The target is a cupin domain-containing protein: MTTERVEHMAGGQGHALVKRLLDEKQLNGKCKLYAQVTLEPGCSLGYHEHHNESETYYILSGKGIYSDNGTLRMVQAGDVTFTPDGKGHGLTNSGDEDLVFMALIILD

Our starting nanobody, numbered sequentially along its chain, is: QLQLVESGGGLVQAGGSMRLSCAASGSIKFSLMGWHRQAPGKQRELVAAIEGDTSAYDDSVKGRFTISRDNTKNTVYLQMNSLKVEDTAVYYCARLATDGQKHPYWGQGTQVTVSS

Modelled complex:
Amino acid sequence: MTTERVEHMAGGQGHALVKRLLDEKQLNGKCKLYAQVTLEPGCSLGYHEHHNESETYYILSGKGIYSDNGTLRMVQAGDVTFTPDGKGHGLTNSGDEDLVFMALIILD
Amino acid sequence: QLQLVESGGGLVQAGGSMRLSCAASGSIKFSLMGWHRQAPGKQRELVAAIEGDTSAYDDSVKGRFTISRDNTKNTVYLQMNSLKVEDTAVYYCARLATDGQKHPYWGQGTQVTVSS
């Protein structure tokens, strides 16, 4: 497993560090992604929409501001987000420490 | 570089109100802006954030604090009502998404002291 540095992920600020936990064979055409993602302070995942898929974040550590289909809310360790088909989301690290979360994309 | 200067703090009795201002040197129209606070001996915490027409609040201030902005004055406000002694802190304004700057620039802030 390798950690990828993705600049301006989904049009966000700075970069994301993406560690993919499963390969395509293991995902078996059922999921697009299962990864641990790190946003360093000031970095964000840009707002984006999902189509024919859903995405879940499970926050492991740190604090962030989450856009839930355009409505802001604060998130912290232990929180779970869910973005269904046809909706969008974004996430910004609002703290002074790394924001680490699990990302799961389930295909329809 | 965007410069942010906080003002409006001071001494206030519990139950009172106070409005903080954050003057920006440039446009904040499309920015995710926030107010943080740091009480003595505690970590800095985000208490309110605003982007576009949507805002979010820490549970400890919901219903009491309101974040707003005036894009023509490039100013972010924090209206604080029903103040409590535990709201005593230095308050800081910040742009939350900084294009990967790992060490956000924190100014001096503005002191809010709530007396019983």

Every structure and outcome here is a computed prediction, not a measurement, and real binding may differ.

## Design 1: L32V/A56D

We begin with the binder's L32, in CDR1, which rests on target I65 and T92, and its A56, in CDR2, which lies against target L72 and R73. Under L32V/A56D, the predicted interface becomes much weaker. No reliable bound arrangement emerges. Shortening a hydrophobic side chain could be responsible, as could pushing a charge against a leucine.

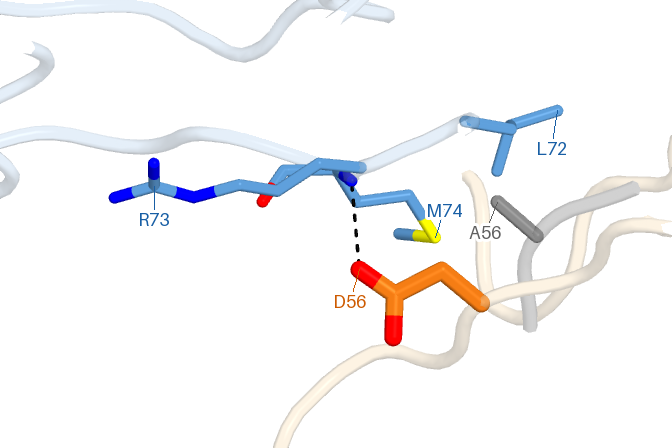
A56D near target L72, R73 and M74, with the old side chain gray, the new one orange and target residues blue. Here and below, any dashes link polar atoms that lie close in one sampled model; a bond that most other predictions lack is treated as absent in the text.

## Design 2: I50F/K102M

The binder's I50 only grazes target L72, while K102, in CDR3, forms a salt bridge with target E40. Given I50F/K102M, the nanobody is expected to bind far less readily. F50 gains nothing, the uncharged M102 loses the bridge, and two contacts elsewhere disappear. Either replacement might be responsible, and the starting sequence remains the current lead.

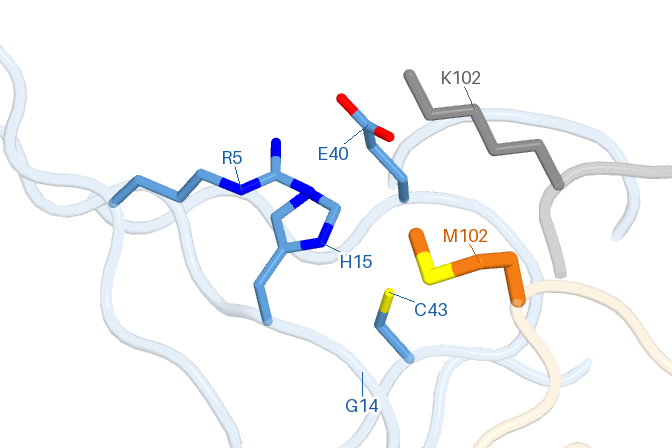
K102M near target G14 and E40, with the old binder laid onto the new pose.

## Design 3: E51L/S55T/D99N

In CDR2, E51 and S55 brush target L72; in CDR3, D99 hydrogen-bonds to the backbone of target G14. Incorporating E51L/S55T/D99N reduces predicted affinity. L51 settles against L72, but the G14 bond goes, along with a backbone bond between binder T98 and target G42. The CDR3 losses may outweigh the added packing.

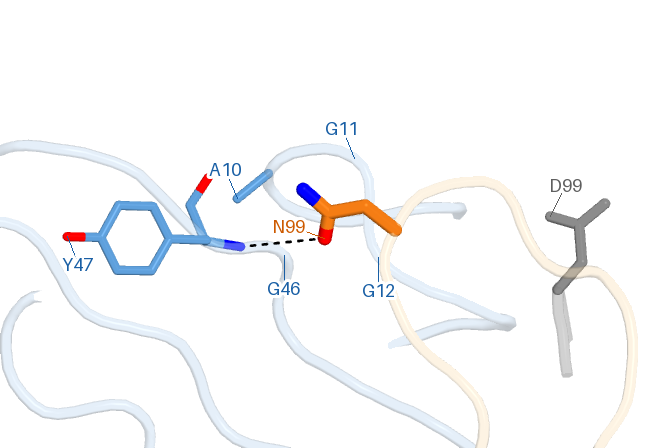
D99N near target A10, G11 and G12, with the old binder laid onto the new pose.

## Design 4: T54S/K102E

The binder's T54 lies against target L72 and hydrogen-bonds to its backbone, while K102 pairs with target E40. If we introduce T54S/K102E, what we see is tighter predicted binding.

S54 keeps both interactions, and E102 merely skims target Q13, so that salt bridge appears dispensable. The nanobody shifts: its D58 pairs with target K63, its R44 adds a backbone hydrogen bond to target D96, and its E51 meets L72. This repositioning may explain the gain, though we cannot credit either replacement alone. Both carry forward.

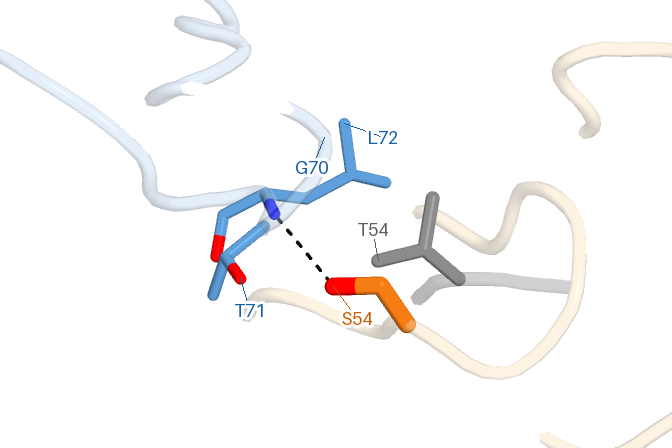
T54S beside target G70, T71 and L72.

## Design 5: E51R

Next we reverse the charge of binder E51, which now rests on target L72. In comparison to the current lead, the binder carrying E51R shows a gain in computed affinity. R51 also rests on L72, and no new contact explains the gain; perhaps arginine's longer aliphatic stem suits a leucine neighbor. We keep it.

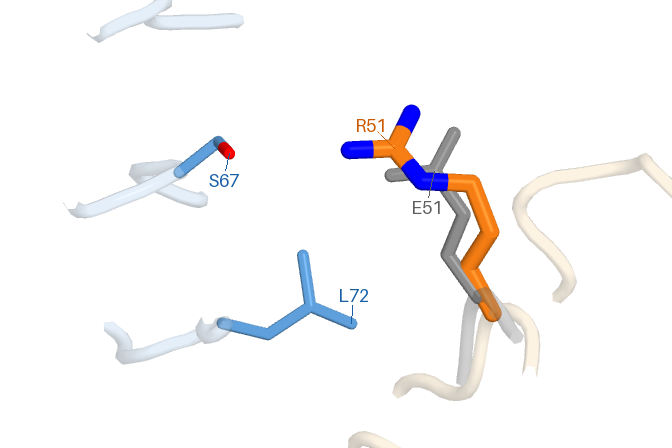
E51R beside target S67 and L72.

## Design 6: L96F/H103L

In CDR3, L96 just reaches target I65, and H103 has no lasting partner. Versus the current lead, L96F/H103L is predicted to be much the weaker binder. F96 presses on target T92 and S94, and L103 grazes target Q13. Meanwhile, the framework loses Q43's contact with target E97 and R44's backbone bond to target D96, suggesting that the nanobody sits differently.

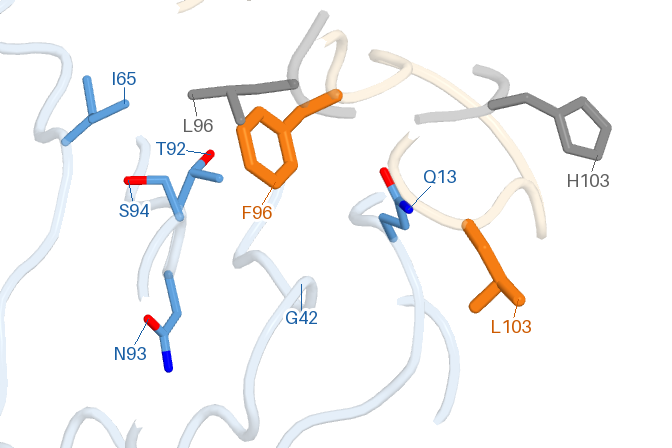
L96F/H103L with target Q13, I65, T92 and S94.

## Design 7: L96F

Now we replace only binder L96, with its faint contact to target I65. Under L96F, the modelled interface becomes weaker. The ring lies on target I65 and S94, but the same framework contacts vanish, so its packing may come at their expense. The loss is smaller than with the pair, suggesting that H103L adds harm in that setting.

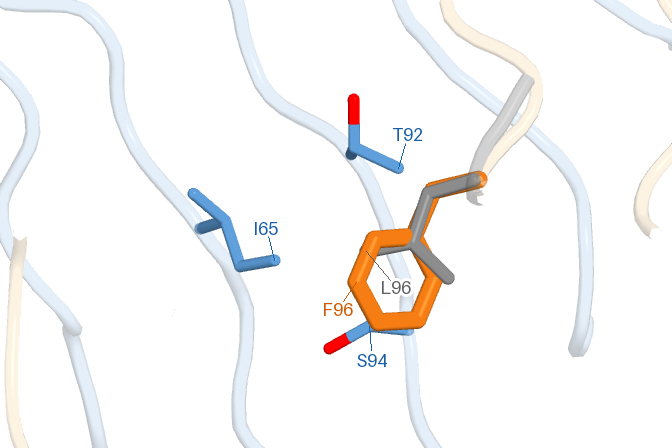
L96F among target I65, T92 and S94.

## Design 8: S55T

The binder's S55 sits at the edge of the interface, scarcely meeting target L72. With S55T in place, the nanobody is expected to bind about as before. Threonine stays equally peripheral, so its extra methyl group probably has little to do. The current lead is unchanged.

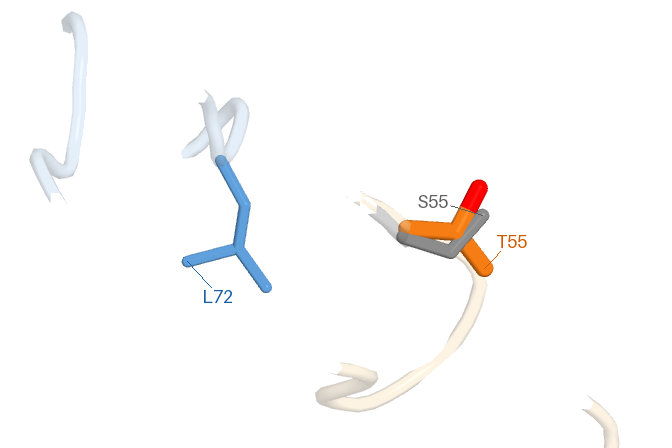
S55T beside target L72.

## Design 9: T98Y/P104L

In CDR3, T98 makes a backbone hydrogen bond to target S44, and P104 lightly touches target Q13. Incorporating T98Y/P104L sharply reduces predicted affinity. L104 engages target Q13 and G42, but Y98 has no stable contact, and binder G100 loses its backbone bond to target G11. Adding a bulky ring while removing proline's constraint may reshape the loop.

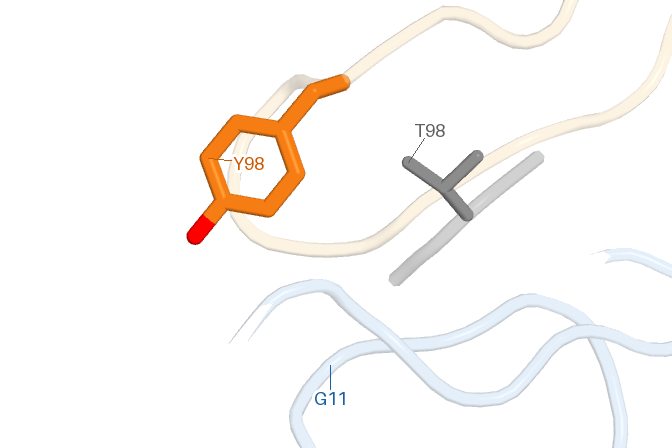
T98Y near target G11, with the old binder laid onto the new pose.

## Design 10: A97Y

The binder's small A97 sits against target Q13. If we introduce A97Y, what we see is roughly steady predicted binding. Tyrosine covers target G12 and Q13 and hydrogen-bonds to the backbone of G11, while the framework gives up contacts with target D96 and E97. Gains and losses plausibly cancel, and alanine stays.

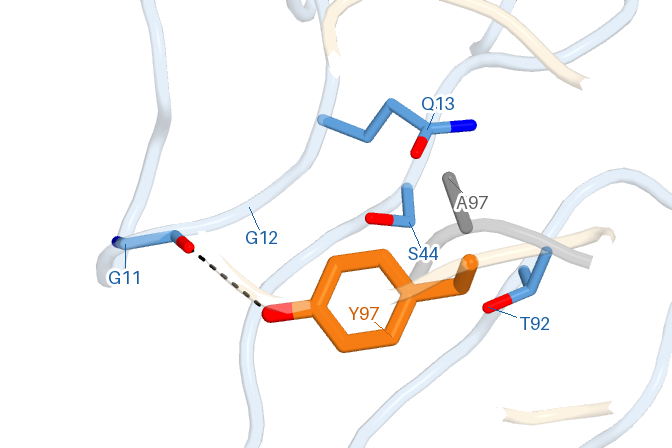
A97Y near target G11, G12 and Q13.

## Design 11: L96T/D99E

Here binder L96 grazes target I65, and binder D99 skims target G11, G12, Q13 and S44. In comparison to the current lead, the binder carrying L96T/D99E shows a large loss of predicted affinity. T96 contacts target S94, E99 remains marginal, and binder L46 leaves S94. R44's backbone bond to target D96 also goes. Since threonine is small, excess bulk cannot explain every setback involving position 96.

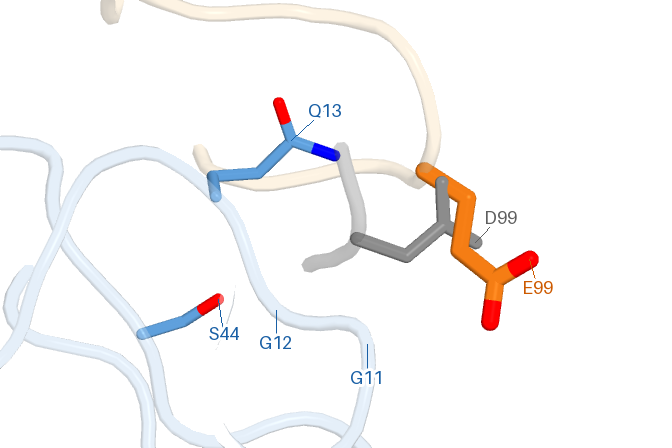
D99E near target G11, G12, Q13 and S44.

## Design 12: S55T/D99I/H103Y

These three binder positions are loosely engaged: S55 brushes target L72, D99 skims the target loop around G12, and H103 has no regular contact. Versus the current lead, S55T/D99I/H103Y is predicted to be the stronger binder.

T55 remains peripheral, I99 has no stable partner, and Y103 only grazes target Q13. Elsewhere, binder L32 regains target I65 and T92, and binder L46 regains I65, although the salt bridge to target K63 is lost. Similar packing appears in weaker designs, so it cannot be the whole explanation. All three replacements carry forward.

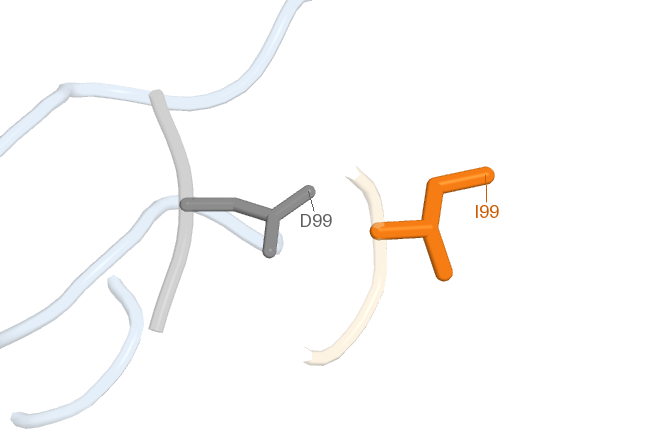
D99I, with the old binder laid onto the new pose and no target residue close enough to draw.

## Design 13: Y103Q

The binder's new Y103 makes only glancing contact with target Q13. Under Y103Q, the computed interface becomes weaker. Glutamine touches Q13 just as lightly, so the contacts do not explain the difference. The aromatic ring may help support CDR3's shape.

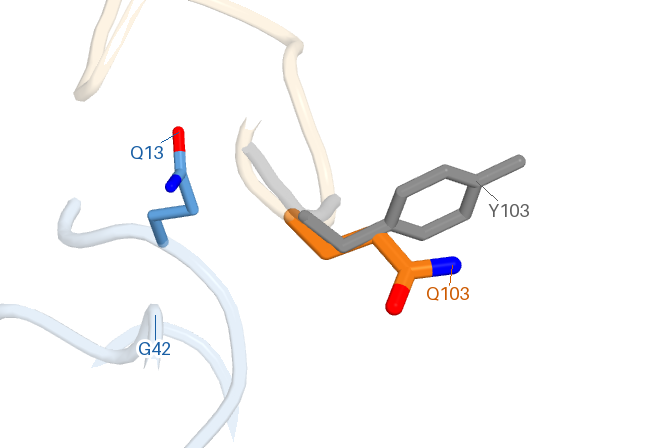
Y103Q near target Q13 and G42.

## Design 14: A97G/Q101E/Y103P

Binder Q101 lies against target Q13 and hydrogen-bonds to it, while A97 and Y103 now only brush that residue. Given A97G/Q101E/Y103P, the nanobody is expected to bind far less readily. E101 turns to target H8, binder E102 loses its hold there, and binder L96 loses its backbone bond to Q13. The neighboring glutamates may compete, while glycine and proline could each disturb the loop's backbone.

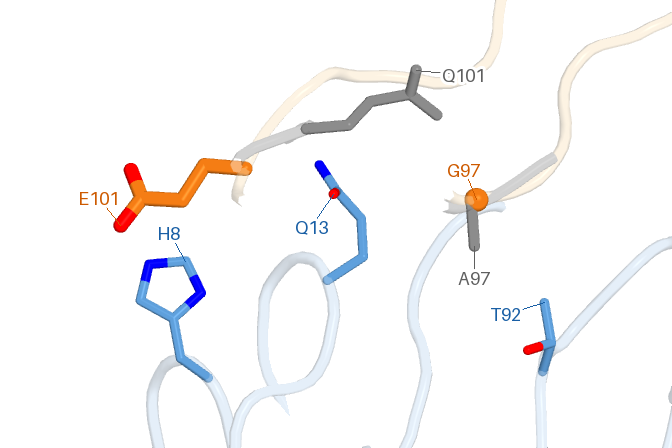
A97G/Q101E with target H8, Q13 and T92.

## Design 15: K29I/L96W/P104V

In the binder, K29 has no consistent target contact, L96 makes a backbone hydrogen bond to target Q13, and P104 rests on target G42. Incorporating K29I/L96W/P104V greatly reduces predicted affinity. I29 stays unengaged, W96 spreads across target G42, I65, T92 and S94, and V104 hardly reaches G42. Binder Q101 and E102 lose their hydrogen bonds to target Q13 and H8, and the extra packing apparently cannot compensate.

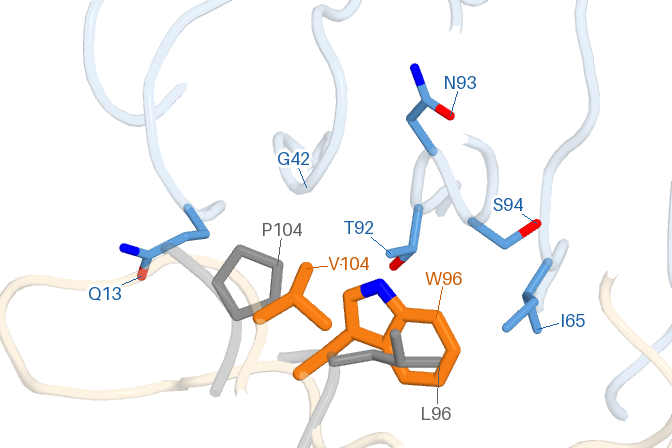
L96W/P104V among target Q13, G42, I65, T92 and S94.

## Design 16: E102R

In the current lead, binder E102 lies against target H8 and hydrogen-bonds to it. If we introduce E102R, what we see is looser predicted binding. Arginine leaves H8 and only skims target Q13, G14 and G42. In this pose, a carboxylate that can accept a hydrogen bond from histidine seems to fit better than a long, positive side chain.

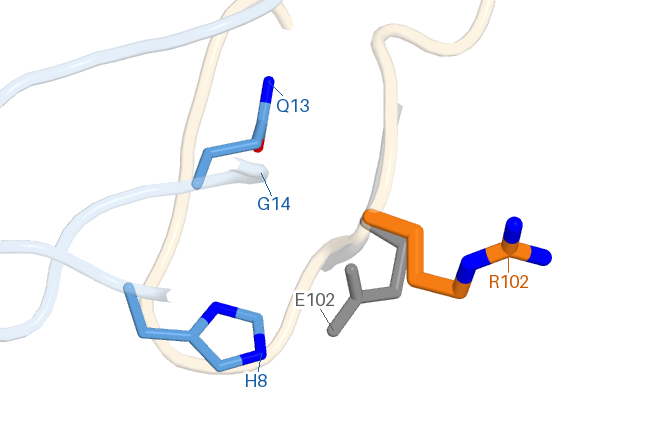
E102R near target H8, Q13 and G14.

## What the predictions favor

The best overall is design 12, which carries E51R/T54S/S55T/D99I/K102E/H103Y. It has a confidently modelled interface and is predicted to bind far better than the start.

Its sequence is: QLQLVESGGGLVQAGGSMRLSCAASGSIKFSLMGWHRQAPGKQRELVAAIRGDSTAYDDSVKGRFTISRDNTKNTVYLQMNSLKVEDTAVYYCARLATIGQEYPYWGQGTQVTVSS

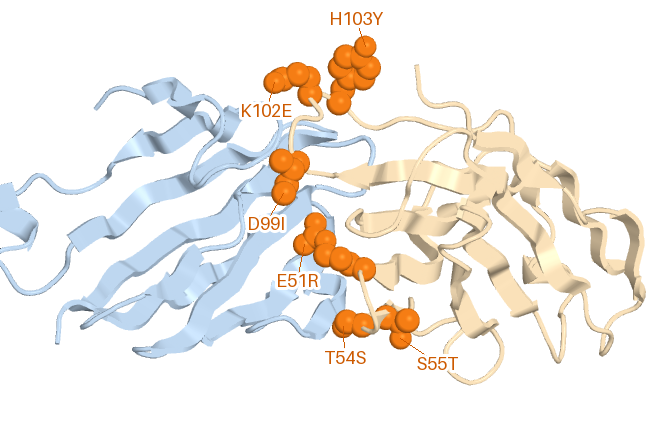
The final complex, with the target pale blue, the binder pale orange and side chains that differ from the start as orange spheres.

The predictions favor a compact hydrophobic surface against the target's strands. Binder L32, L46 and A49 gather around target I65, while small S54 and A56 meet target L72, with the serine bonding to its backbone. Nearby, arginine is preferred to glutamate at binder position 51. Polar framework residues H36, Q43 and R44 engage target S94, E97 and D96, respectively, though no replacement tests them.

In CDR3, the favored arrangement pairs Q101 with target Q13 and E102 with target H8, while keeping leucine at 96, tyrosine at 103 and proline at 104. Binder position 55 accepts serine or threonine, and 97 tolerates tyrosine in an earlier lead.

The clearest things to avoid in the binder are phenylalanine at 96, arginine at 102 and glutamine at 103, each of which lowers predicted affinity alone. A charge at 56 and losing proline at 104 are suspect too, but appear only in combinations. Above all, the predictions do not reward extra CDR3 bulk that costs existing hydrogen bonds.